User: The target is a bacterial DNA-binding transcriptional regulator of the ArsR family.

Target sequence: MNHITMNHATSMQADAADQVFAALGDATRRAIVKLVAQGPQSVSALATALGVTLTAISQHLRVLQTCGLLRTRKVGRVRMCELDGQGLDVLAQWVTINRRMWEQRFDALDAMLQENPEGK

Starting minibinder: SSEMAEQLLIVLWLLFILAGKDKKKKKEIKKKMEELAKEYGDDVDDDFVDDILDTVDDDDDDDDDDD

Here is the predicted structure of the unmutated complex.
Amino acid sequence: MNHITMNHATSMQADAADQVFAALGDATRRAIVKLVAQGPQSVSALATALGVTLTAISQHLRVLQTCGLLRTRKVGRVRMCELDGQGLDVLAQWVTINRRMWEQRFDALDAMLQENPEGK
Amino acid sequence: SSEMAEQLLIVLWLLFILAGKDKKKKKEIKKKMEELAKEYGDDVDDDFVDDILDTVDDDDDDDDDDD
Repeated sequence: MNHITMNHATSMQADAADQVFAALGDATRRAIVKLVAQGPQSVSALATALGVTLTAISQHLRVLQTCGLLRTRKVGRVRMCELDGQGLDVLAQWVTINRRMWEQRFDALDAMLQENPEGK
Repeated sequence: SSEMAEQLLIVLWLLFILAGKDKKKKKEIKKKMEELAKEYGDDVDDDFVDDILDTVDDDDDDDDDDD
């Protein structure tokens, strides 16, 4: 078994997931992703919808592009933003890796509620 | 930990956004987000929790499932 190669790949996946989580920790970037999830949006439409400058939107978009959640392309003279599957794949892998801890957390909650229902 | 609770909230939030028009799935995800926030509220930044829950409340705030 090539543990060095597997450990290195796992570390890179954890770093990628950390970038996605950091990007979505910001309320403005969550608002951007919410709008783009409804369909492709121009950079100017995002700035207008959120009441911010084109410079502020561009800075947020750079963060979202870097972590793989969004991509941009030019359609004629307009720069369009759309969801990018790379960031979604990173999170899907994170869920798979952490599923056991996720399920154990919910199991522990159920046990605590049964033992102390409503303030025993 | 607080970091895990925030990460789980972010994942659930994204699943909510991606559920699109599936109102039943959105309600289920929203309920799980509220349960997670209640369980680990002292461990998670209140402003973060309020902001993220507000985004799902806005999507489902009119409570007229029956149209």

Expert: All structures and binding effects discussed here are computed, not measured.

User: The first candidate changes the binder's serine 1 to isoleucine, leucine 14 to alanine and phenylalanine 48 to tyrosine. What happens?

Expert: Ser1 grazes target Arg105, Leu14 rests on Leu88, and Phe48 on Arg30. The candidate comes out far behind in the prediction. Ile1 makes no lasting contact, Ala14 only skims target Leu91, and Tyr48 moves to Gly25. Shrinking leucine probably sacrifices hydrophobic contact, though the tyrosine may share the blame.

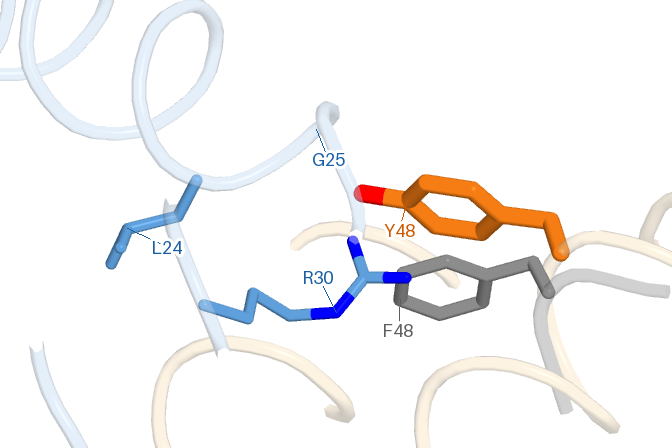
Phenylalanine 48 to tyrosine near target Leu24, Gly25 and Arg30, with the old side chain gray, the new one orange and target residues blue. In every panel, a dashed line is a polar contact in that particular model; the text goes by what most predictions agree on, which may be fewer bonds.

User: What about serine 1 to glutamate, tyrosine 40 to threonine and isoleucine 52 to tryptophan?

Expert: Ser1 brushes target Arg105, Tyr40 has no stable partner, and Ile52 lies against target Arg30. These substitutions are predicted to weaken binding greatly. Glu1 and Thr40 stay clear of the target, while Trp52 reaches its Leu24 and Arg30. The contacts don't explain the loss, but tryptophan may be too bulky here.

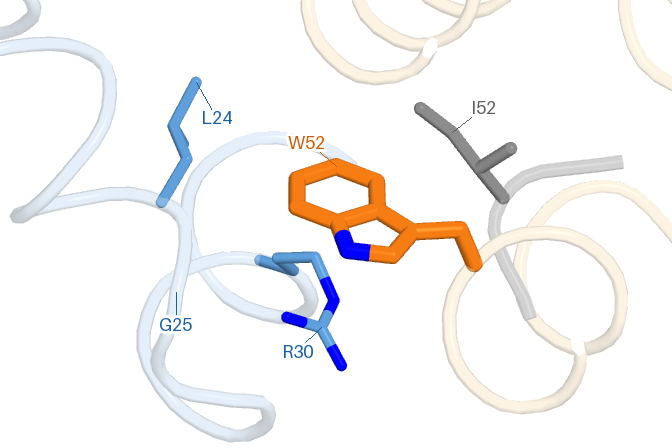
Isoleucine 52 to tryptophan, beside target Leu24, Gly25 and Arg30.

User: And alanine 5 to proline, tryptophan 13 to phenylalanine and threonine 55 to aspartate?

Expert: Ala5 is off the interface, Trp13 covers target Leu24, Arg30 and Val33, and Thr55 has a backbone hydrogen bond with Lys34. The prediction hardly moves, so the baseline stays. Phe13 retains only target Arg30, while Asp55 keeps the hydrogen bond and adds a salt bridge to that arginine. Loss and gain may cancel.

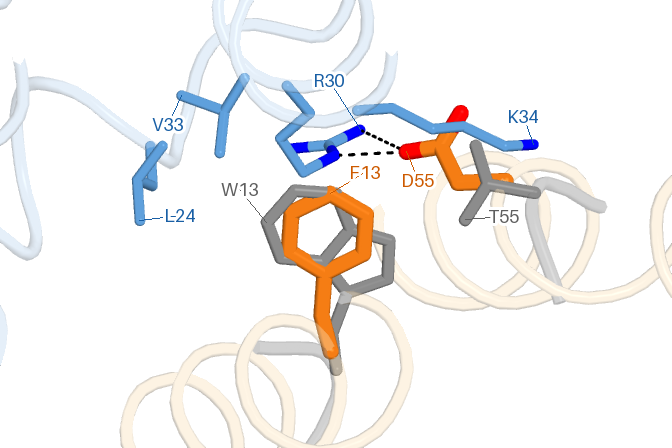
Tryptophan 13 to phenylalanine and threonine 55 to aspartate, with target Leu24, Arg30, Val33 and Lys34.

User: Suppose we change leucine 8 to tyrosine, tryptophan 13 to tyrosine and isoleucine 52 to tryptophan?

Expert: Leu8 touches target Trp94 and Trp102, Trp13 spans Leu24, Arg30 and Val33, and Ile52 meets Arg30. By the model, this candidate is much less likely to bind. Tyr8 and Tyr13 hydrogen-bond to the target backbone at Asn98 and Arg30 respectively, but Tyr13 loses Leu24 and Val33. Such bonds may not repay the cost of burying hydroxyls, and Trp52, still on Arg30, is again suspect.

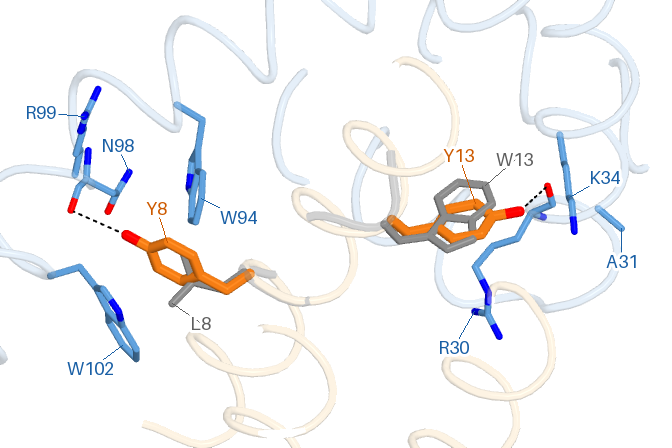
Leucine 8 to tyrosine and tryptophan 13 to tyrosine, among target Arg30, Trp94, Asn98 and Trp102.

User: How about methionine 4 to isoleucine, isoleucine 10 to leucine and glutamate 39 to aspartate?

Expert: Met4 leans on target Trp94, Ile10 on Phe21 and Leu24, and Glu39 just reaches Arg105. Predicted binding is about unchanged. Ile4 adds target Met101 and Trp102, Leu10 keeps both partners, and Asp39 forms a salt bridge with Arg105. Preserving each side chain's character seems tolerated, though extra contacts bring no evident gain.

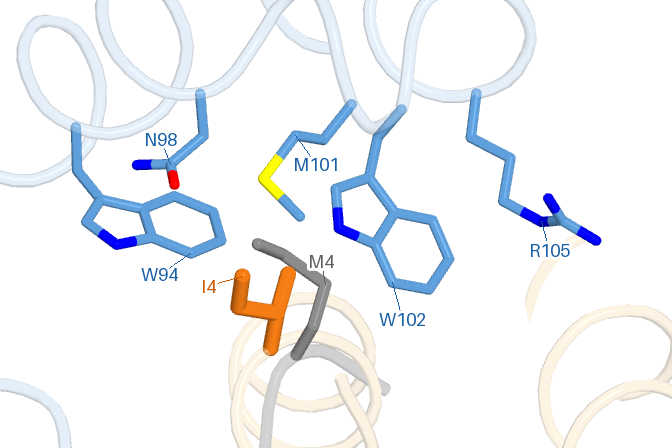
Methionine 4 to isoleucine, near target Trp94, Met101 and Trp102.

User: What follows from leucine 18 to proline, aspartate 58 to tryptophan and aspartate 59 to alanine?

Expert: Leu18 sits against target Leu88, and both aspartates lightly touch Lys34. The candidate falls far behind in the prediction. None of the replacements holds a contact, and the binder shifts, pulling its Ile17 and Thr55 off target Lys34. Proline probably disrupts the first helix, and removing negative charge near a lysine may also hurt.

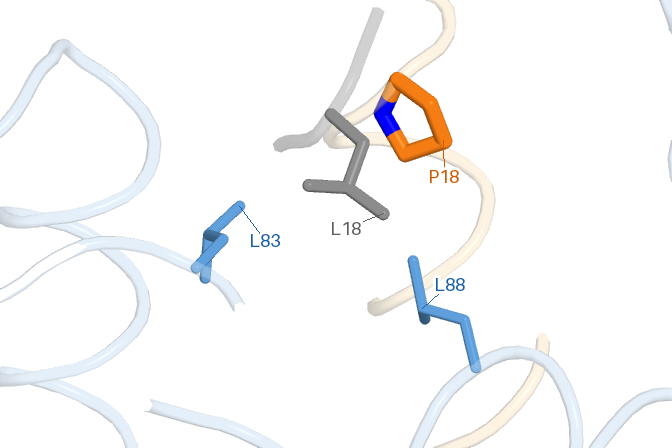
Leucine 18 to proline, with target Leu83 and Leu88.

User: And serine 2 to methionine, alanine 5 to proline and leucine 15 to glutamine?

Expert: None of the three has a lasting target contact. This candidate comes out ahead in the prediction and becomes the baseline. Met2 settles on target Phe21, while Gln15 hydrogen-bonds to the backbone of Ala108 and touches Leu109 and Met112. Pro5 remains unengaged, so the other two are likelier contributors, perhaps by widening the interface.

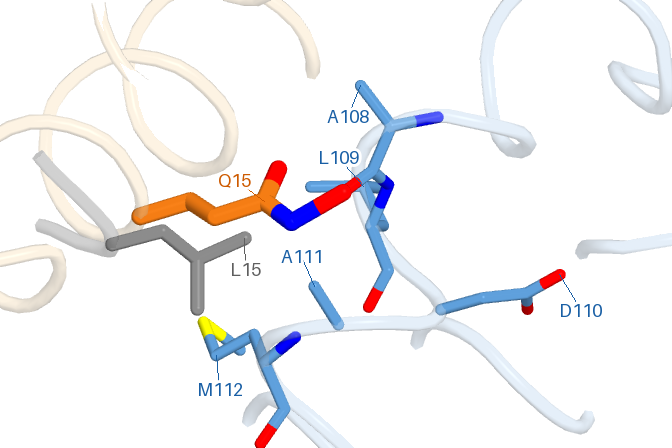
Leucine 15 to glutamine, facing target Ala108, Leu109 and Met112.

User: From that baseline, what about isoleucine 17 to valine, leucine 18 to alanine and tyrosine 40 to leucine?

Expert: Ile17 contacts target Lys34, Leu18 meets Leu88, and Tyr40 now reaches Trp102. The set is predicted to weaken binding. The binder repositions, with Val17 on target Val33 and Lys34, Leu40 on Phe106, and Ala18 scarcely reaching Leu88. As with proline, losing leucine's reach at 18 is a plausible cost.

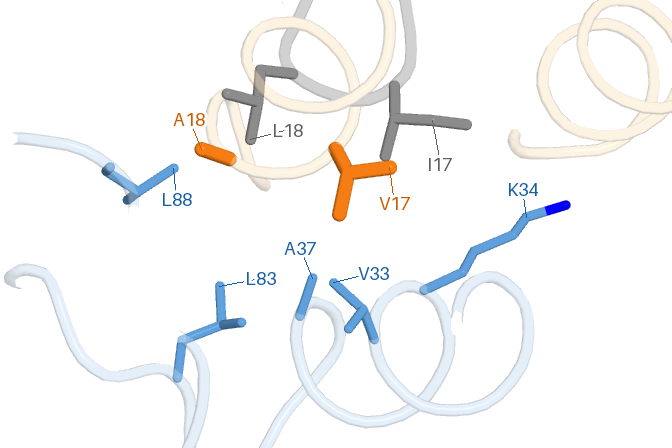
Isoleucine 17 to valine and leucine 18 to alanine, near target Val33, Lys34 and Leu88.

User: How do isoleucine 10 to threonine, glutamine 15 to lysine and isoleucine 52 to tryptophan fare?

Expert: Ile10 touches target Phe21 and Leu24, Gln15 engages Ala108, Leu109 and Met112, and Ile52 meets Arg30. The model makes binding far less likely. Lys15 disengages, Trp52 reaches target Leu24 and Arg30, and binder Trp13 loses Leu24. Trp52 may crowd its neighbor out, while Thr10 keeps its partners but puts a hydroxyl against an oily surface.

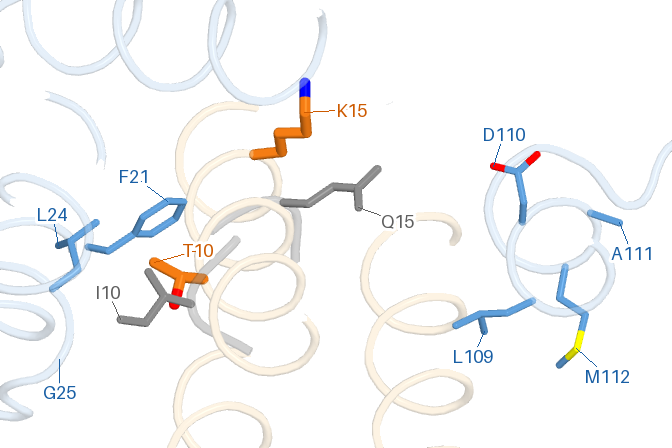
Isoleucine 10 to threonine and glutamine 15 to lysine, with target Phe21, Leu24, Leu109 and Met112.

User: What of isoleucine 10 to histidine, aspartate 51 to leucine and isoleucine 52 to glutamate?

Expert: Ile10 lies on target Phe21 and Leu24, Asp51 skims Ala27 and Arg30, and Ile52 rests on Arg30. A large weakening of binding is predicted. His10 stays in place, but Leu51 and Glu52 lose contact, and binder Thr55 loses its hydrogen bond. Glutamate forms no salt bridge, suggesting that position 52 needs nonpolar contact with the arginine. Histidine may also be too polar for its patch.

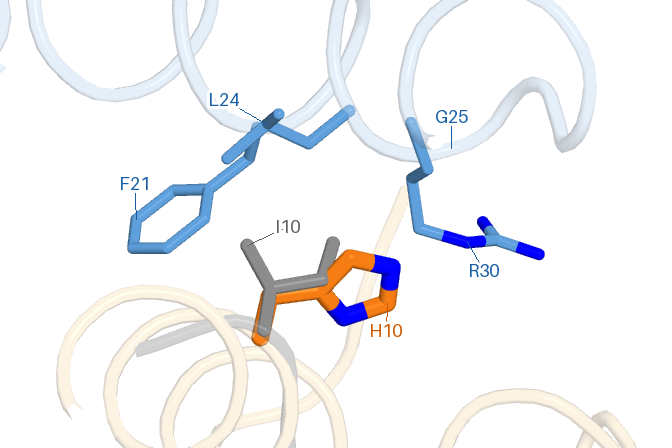
Isoleucine 10 to histidine, near target Phe21, Leu24 and Arg30.

User: And isoleucine 10 to valine, leucine 36 to isoleucine and tyrosine 40 to histidine?

Expert: Ile10 contacts target Phe21 and Leu24, Leu36 has no steady partner, and Tyr40 touches Trp102. The candidate comes out level in the prediction. Val10 keeps both contacts, Ile36 finds target Phe106, and His40 hydrogen-bonds to Arg105. Valine resembles threonine in shape, which hints that position 10 depends on being nonpolar.

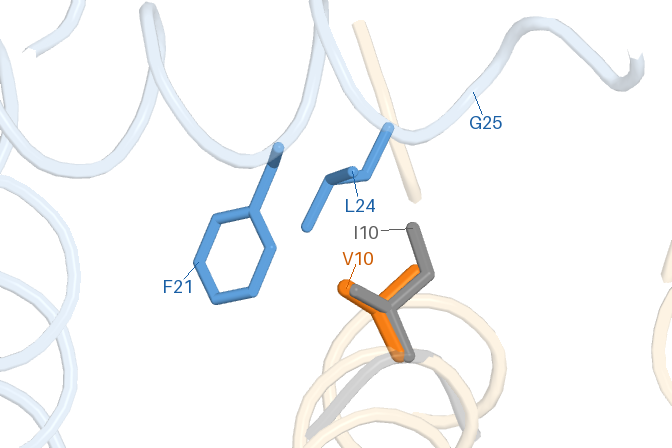
Isoleucine 10 to valine, beside target Phe21, Leu24 and Gly25.

User: What if we take leucine 8 to isoleucine, leucine 12 to phenylalanine and glutamine 15 to methionine?

Expert: Leu8 nestles against target Trp94, Trp102 and Phe106, Leu12 grazes Leu109, and Gln15 engages Ala108, Leu109 and Met112. By the model, binding is about as likely as before. The binder shifts, Ile8 only brushes target Trp94, and Phe12 and Met15 make no lasting contact. A new salt bridge from binder Asp51 to target Arg30 may compensate, but Gln15's contacts look dispensable.

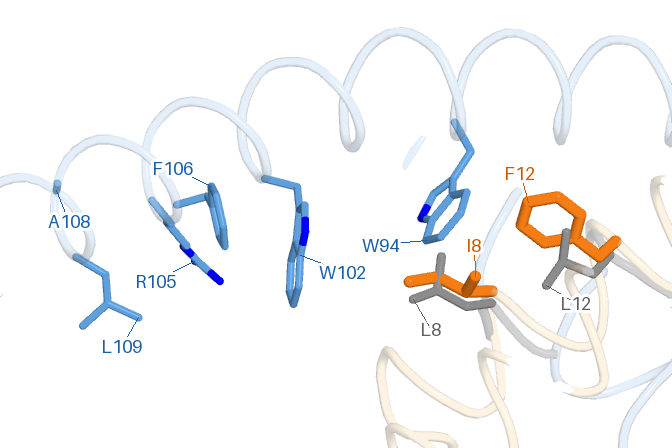
Leucine 8 to isoleucine and leucine 12 to phenylalanine, with target Trp94, Trp102, Phe106 and Leu109.

User: How about leucine 8 to tyrosine, phenylalanine 48 to tyrosine and isoleucine 52 to aspartate?

Expert: Leu8 touches target Trp94, Trp102 and Phe106, while Phe48 and Ile52 both lean on Arg30. This one comes out behind in the prediction. Tyr8 gains a hydrogen bond to target Trp102 and Tyr48 one to Arg30, but Asp52 detaches and binder Thr55 loses its bond to target Lys34. The added polar contacts apparently cannot offset those losses.

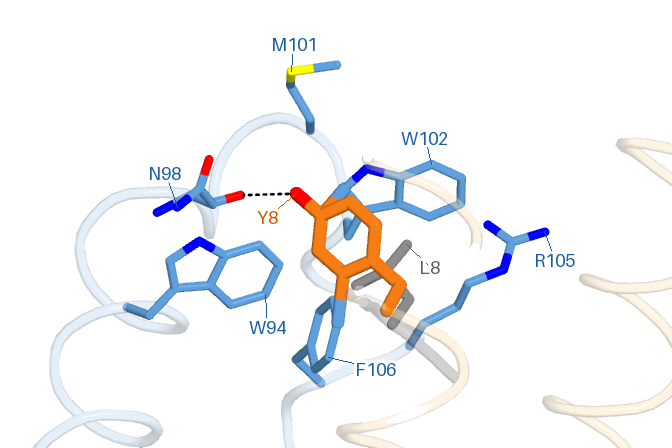
Leucine 8 to tyrosine, among target Trp94, Asn98, Trp102 and Phe106.

User: And tryptophan 13 to glutamate, glutamate 39 to aspartate and tyrosine 40 to tryptophan?

Expert: Trp13 covers target Leu24, Arg30 and Val33, Glu39 now forms a salt bridge with Arg105, and Tyr40 touches Trp102. These substitutions are predicted to weaken binding sharply. Glu13 pairs with target Arg30, Asp39 loses its bridge, and Trp40 moves to Arg105. Binder Leu14 and Leu18 also leave target Leu88. A charge pair seems a poor replacement for a broad aromatic surface.

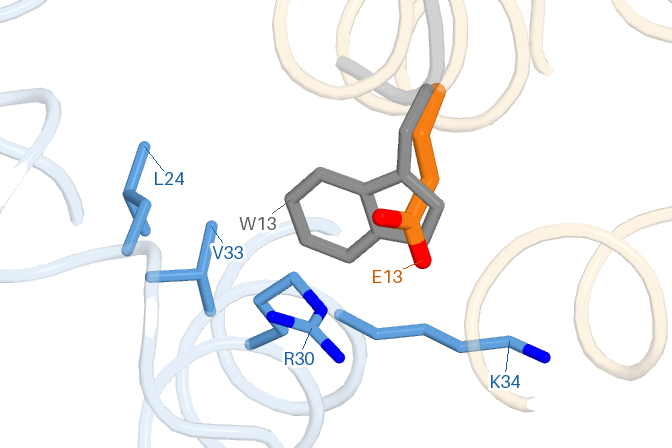
Tryptophan 13 to glutamate, with target Leu24, Arg30 and Val33.

User: What comes of valine 11 to phenylalanine, aspartate 51 to isoleucine and isoleucine 52 to tyrosine?

Expert: Val11 fits among target Phe21, Trp94, Val95 and Leu109, Asp51 skims Ala27 and Arg30, and Ile52 meets Arg30. The candidate is less likely to bind, by the model. The binder moves, leaving Phe11 on target Leu91 and Val95, Ile51 on Arg30, and Tyr52 without a partner. The ring at 11 may be too large for valine's niche.

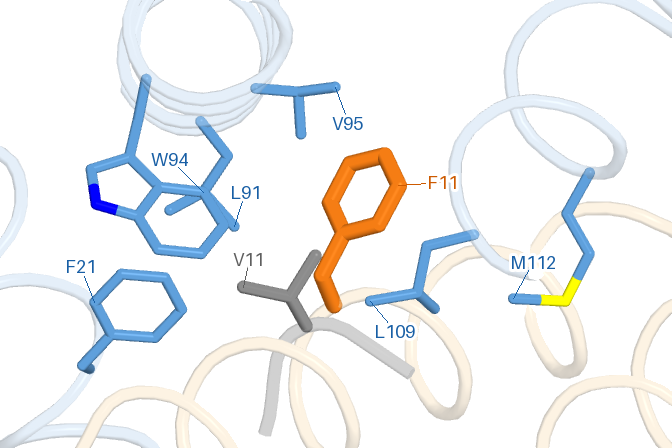
Valine 11 to phenylalanine, amid target Phe21, Leu91, Trp94 and Val95.

User: What about glutamine 7 to lysine, alanine 37 to valine and valine 49 to alanine?

Expert: Gln7 lies along target Phe21 and Trp94, and the other two are off the interface. The set is predicted to strengthen binding and becomes the baseline. Lys7 keeps both aromatic partners and adds a salt bridge to target Asp18, while binder Phe48 gains target Gly25. Lysine's hydrocarbon stem and charged tip seem well matched here, though Val37 and Ala49 could help indirectly.

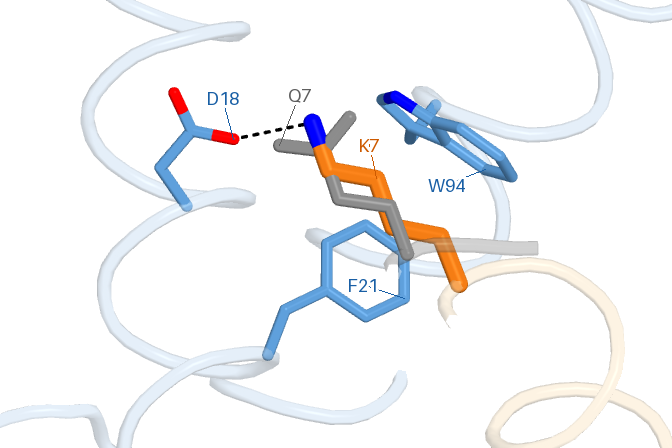
Glutamine 7 to lysine, near target Asp18, Phe21 and Trp94.

User: Building on that, how do lysine 30 to leucine, lysine 32 to glutamine and phenylalanine 48 to isoleucine do?

Expert: Neither binder lysine has a steady contact, while Phe48 rests on target Gly25 and Arg30. The prediction puts this candidate far behind. Ile48 keeps only target Arg30, and binder Ile52 and Thr55 lose their contacts. Phenylalanine's ring may help seat the third helix, though the lysine substitutions could affect the fold.

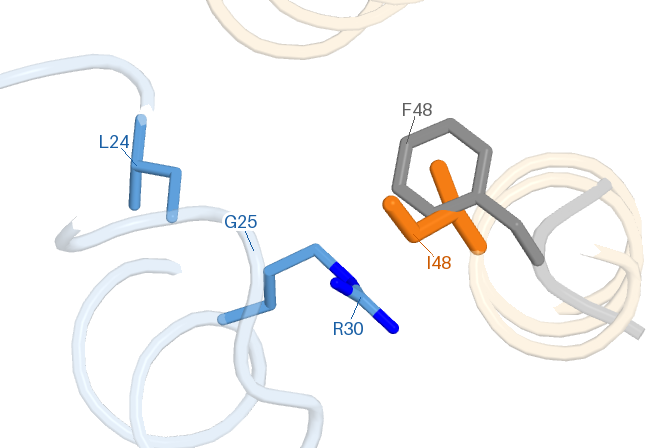
Phenylalanine 48 to isoleucine, beside target Leu24, Gly25 and Arg30.

User: And leucine 8 to phenylalanine, isoleucine 17 to valine and glutamate 28 to lysine?

Expert: In this baseline Leu8 touches target Trp102, Ile17 meets Lys34, and Glu28 is off the interface. Predicted binding holds about steady. Phe8 adds target Trp94, but binder Met4 loses Trp102, possibly an even trade. Val17 keeps its contact, which points toward Ala18 or Leu40 as the cause of the earlier setback.

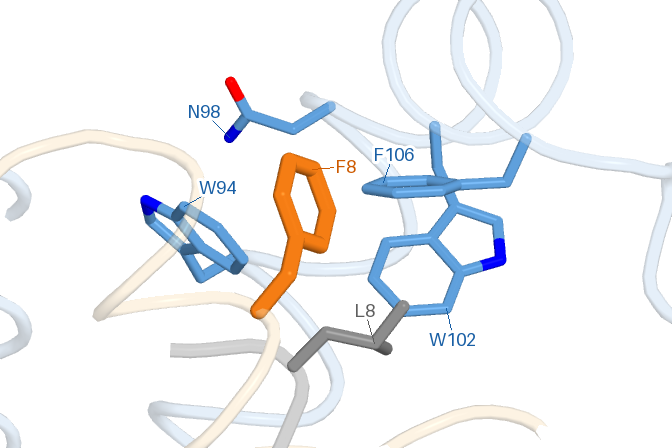
Leucine 8 to phenylalanine, near target Trp94 and Trp102.

User: What about leucine 8 to phenylalanine with lysine 32 to glutamine and glutamate 35 to aspartate?

Expert: Of these, only Leu8 touches the target, at Trp102. The candidate ties with the baseline in the prediction. Phe8 reaches target Trp94, Asn98 and Trp102, while Gln32 and Asp35 stay unengaged. Position 8 appears to accept a larger nonpolar side chain without benefiting from it.

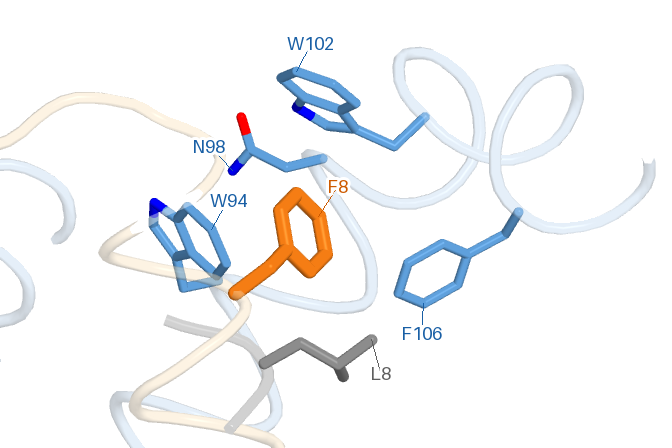
Leucine 8 to phenylalanine, with target Trp94, Asn98, Trp102 and Phe106.

User: Which design is best overall, and what does this target want?

Expert: The best carries serine 2 to methionine, alanine 5 to proline, glutamine 7 to lysine, leucine 15 to glutamine, alanine 37 to valine and valine 49 to alanine. It comes out far ahead of the start in the prediction, with a confidently modelled interface.

Final sequence: SMEMPEKLLIVLWLQFILAGKDKKKKKEIKKKMEELVKEYGDDVDDDFADDILDTVDDDDDDDDDDD

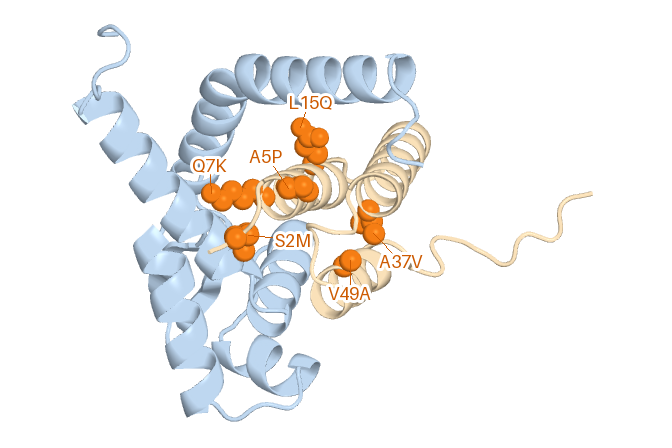
The final complex, with the target pale blue, the binder pale orange and side chains that differ from the start as orange spheres.

The predictions favor a largely nonpolar first helix against the target's Phe21, Leu24, Leu88, Trp94 and Trp102. On the binder, that means an aliphatic residue at 10, a compact valine at 11, leucines at 14 and 18, and tryptophan or perhaps phenylalanine at 13. Positions 4, 8 and 17 tolerate some hydrophobic variation. Met2 on target Phe21 and Lys7 paired with target Asp18 both belong to favored candidates.

On the third helix, the predictions favor Phe48 and Ile52 against target Arg30, with the backbone hydrogen bond from 55 to target Lys34 intact. They disfavor candidates with polar residues at 10, glutamate at 13, tyrosine at 8, 13 or 48, alanine at 14 or 18, proline at 18, and aromatic or acidic residues at 52. Because substitutions come in groups, each preference is an inference, but new polar contacts seem most useful when the existing hydrophobic fit survives.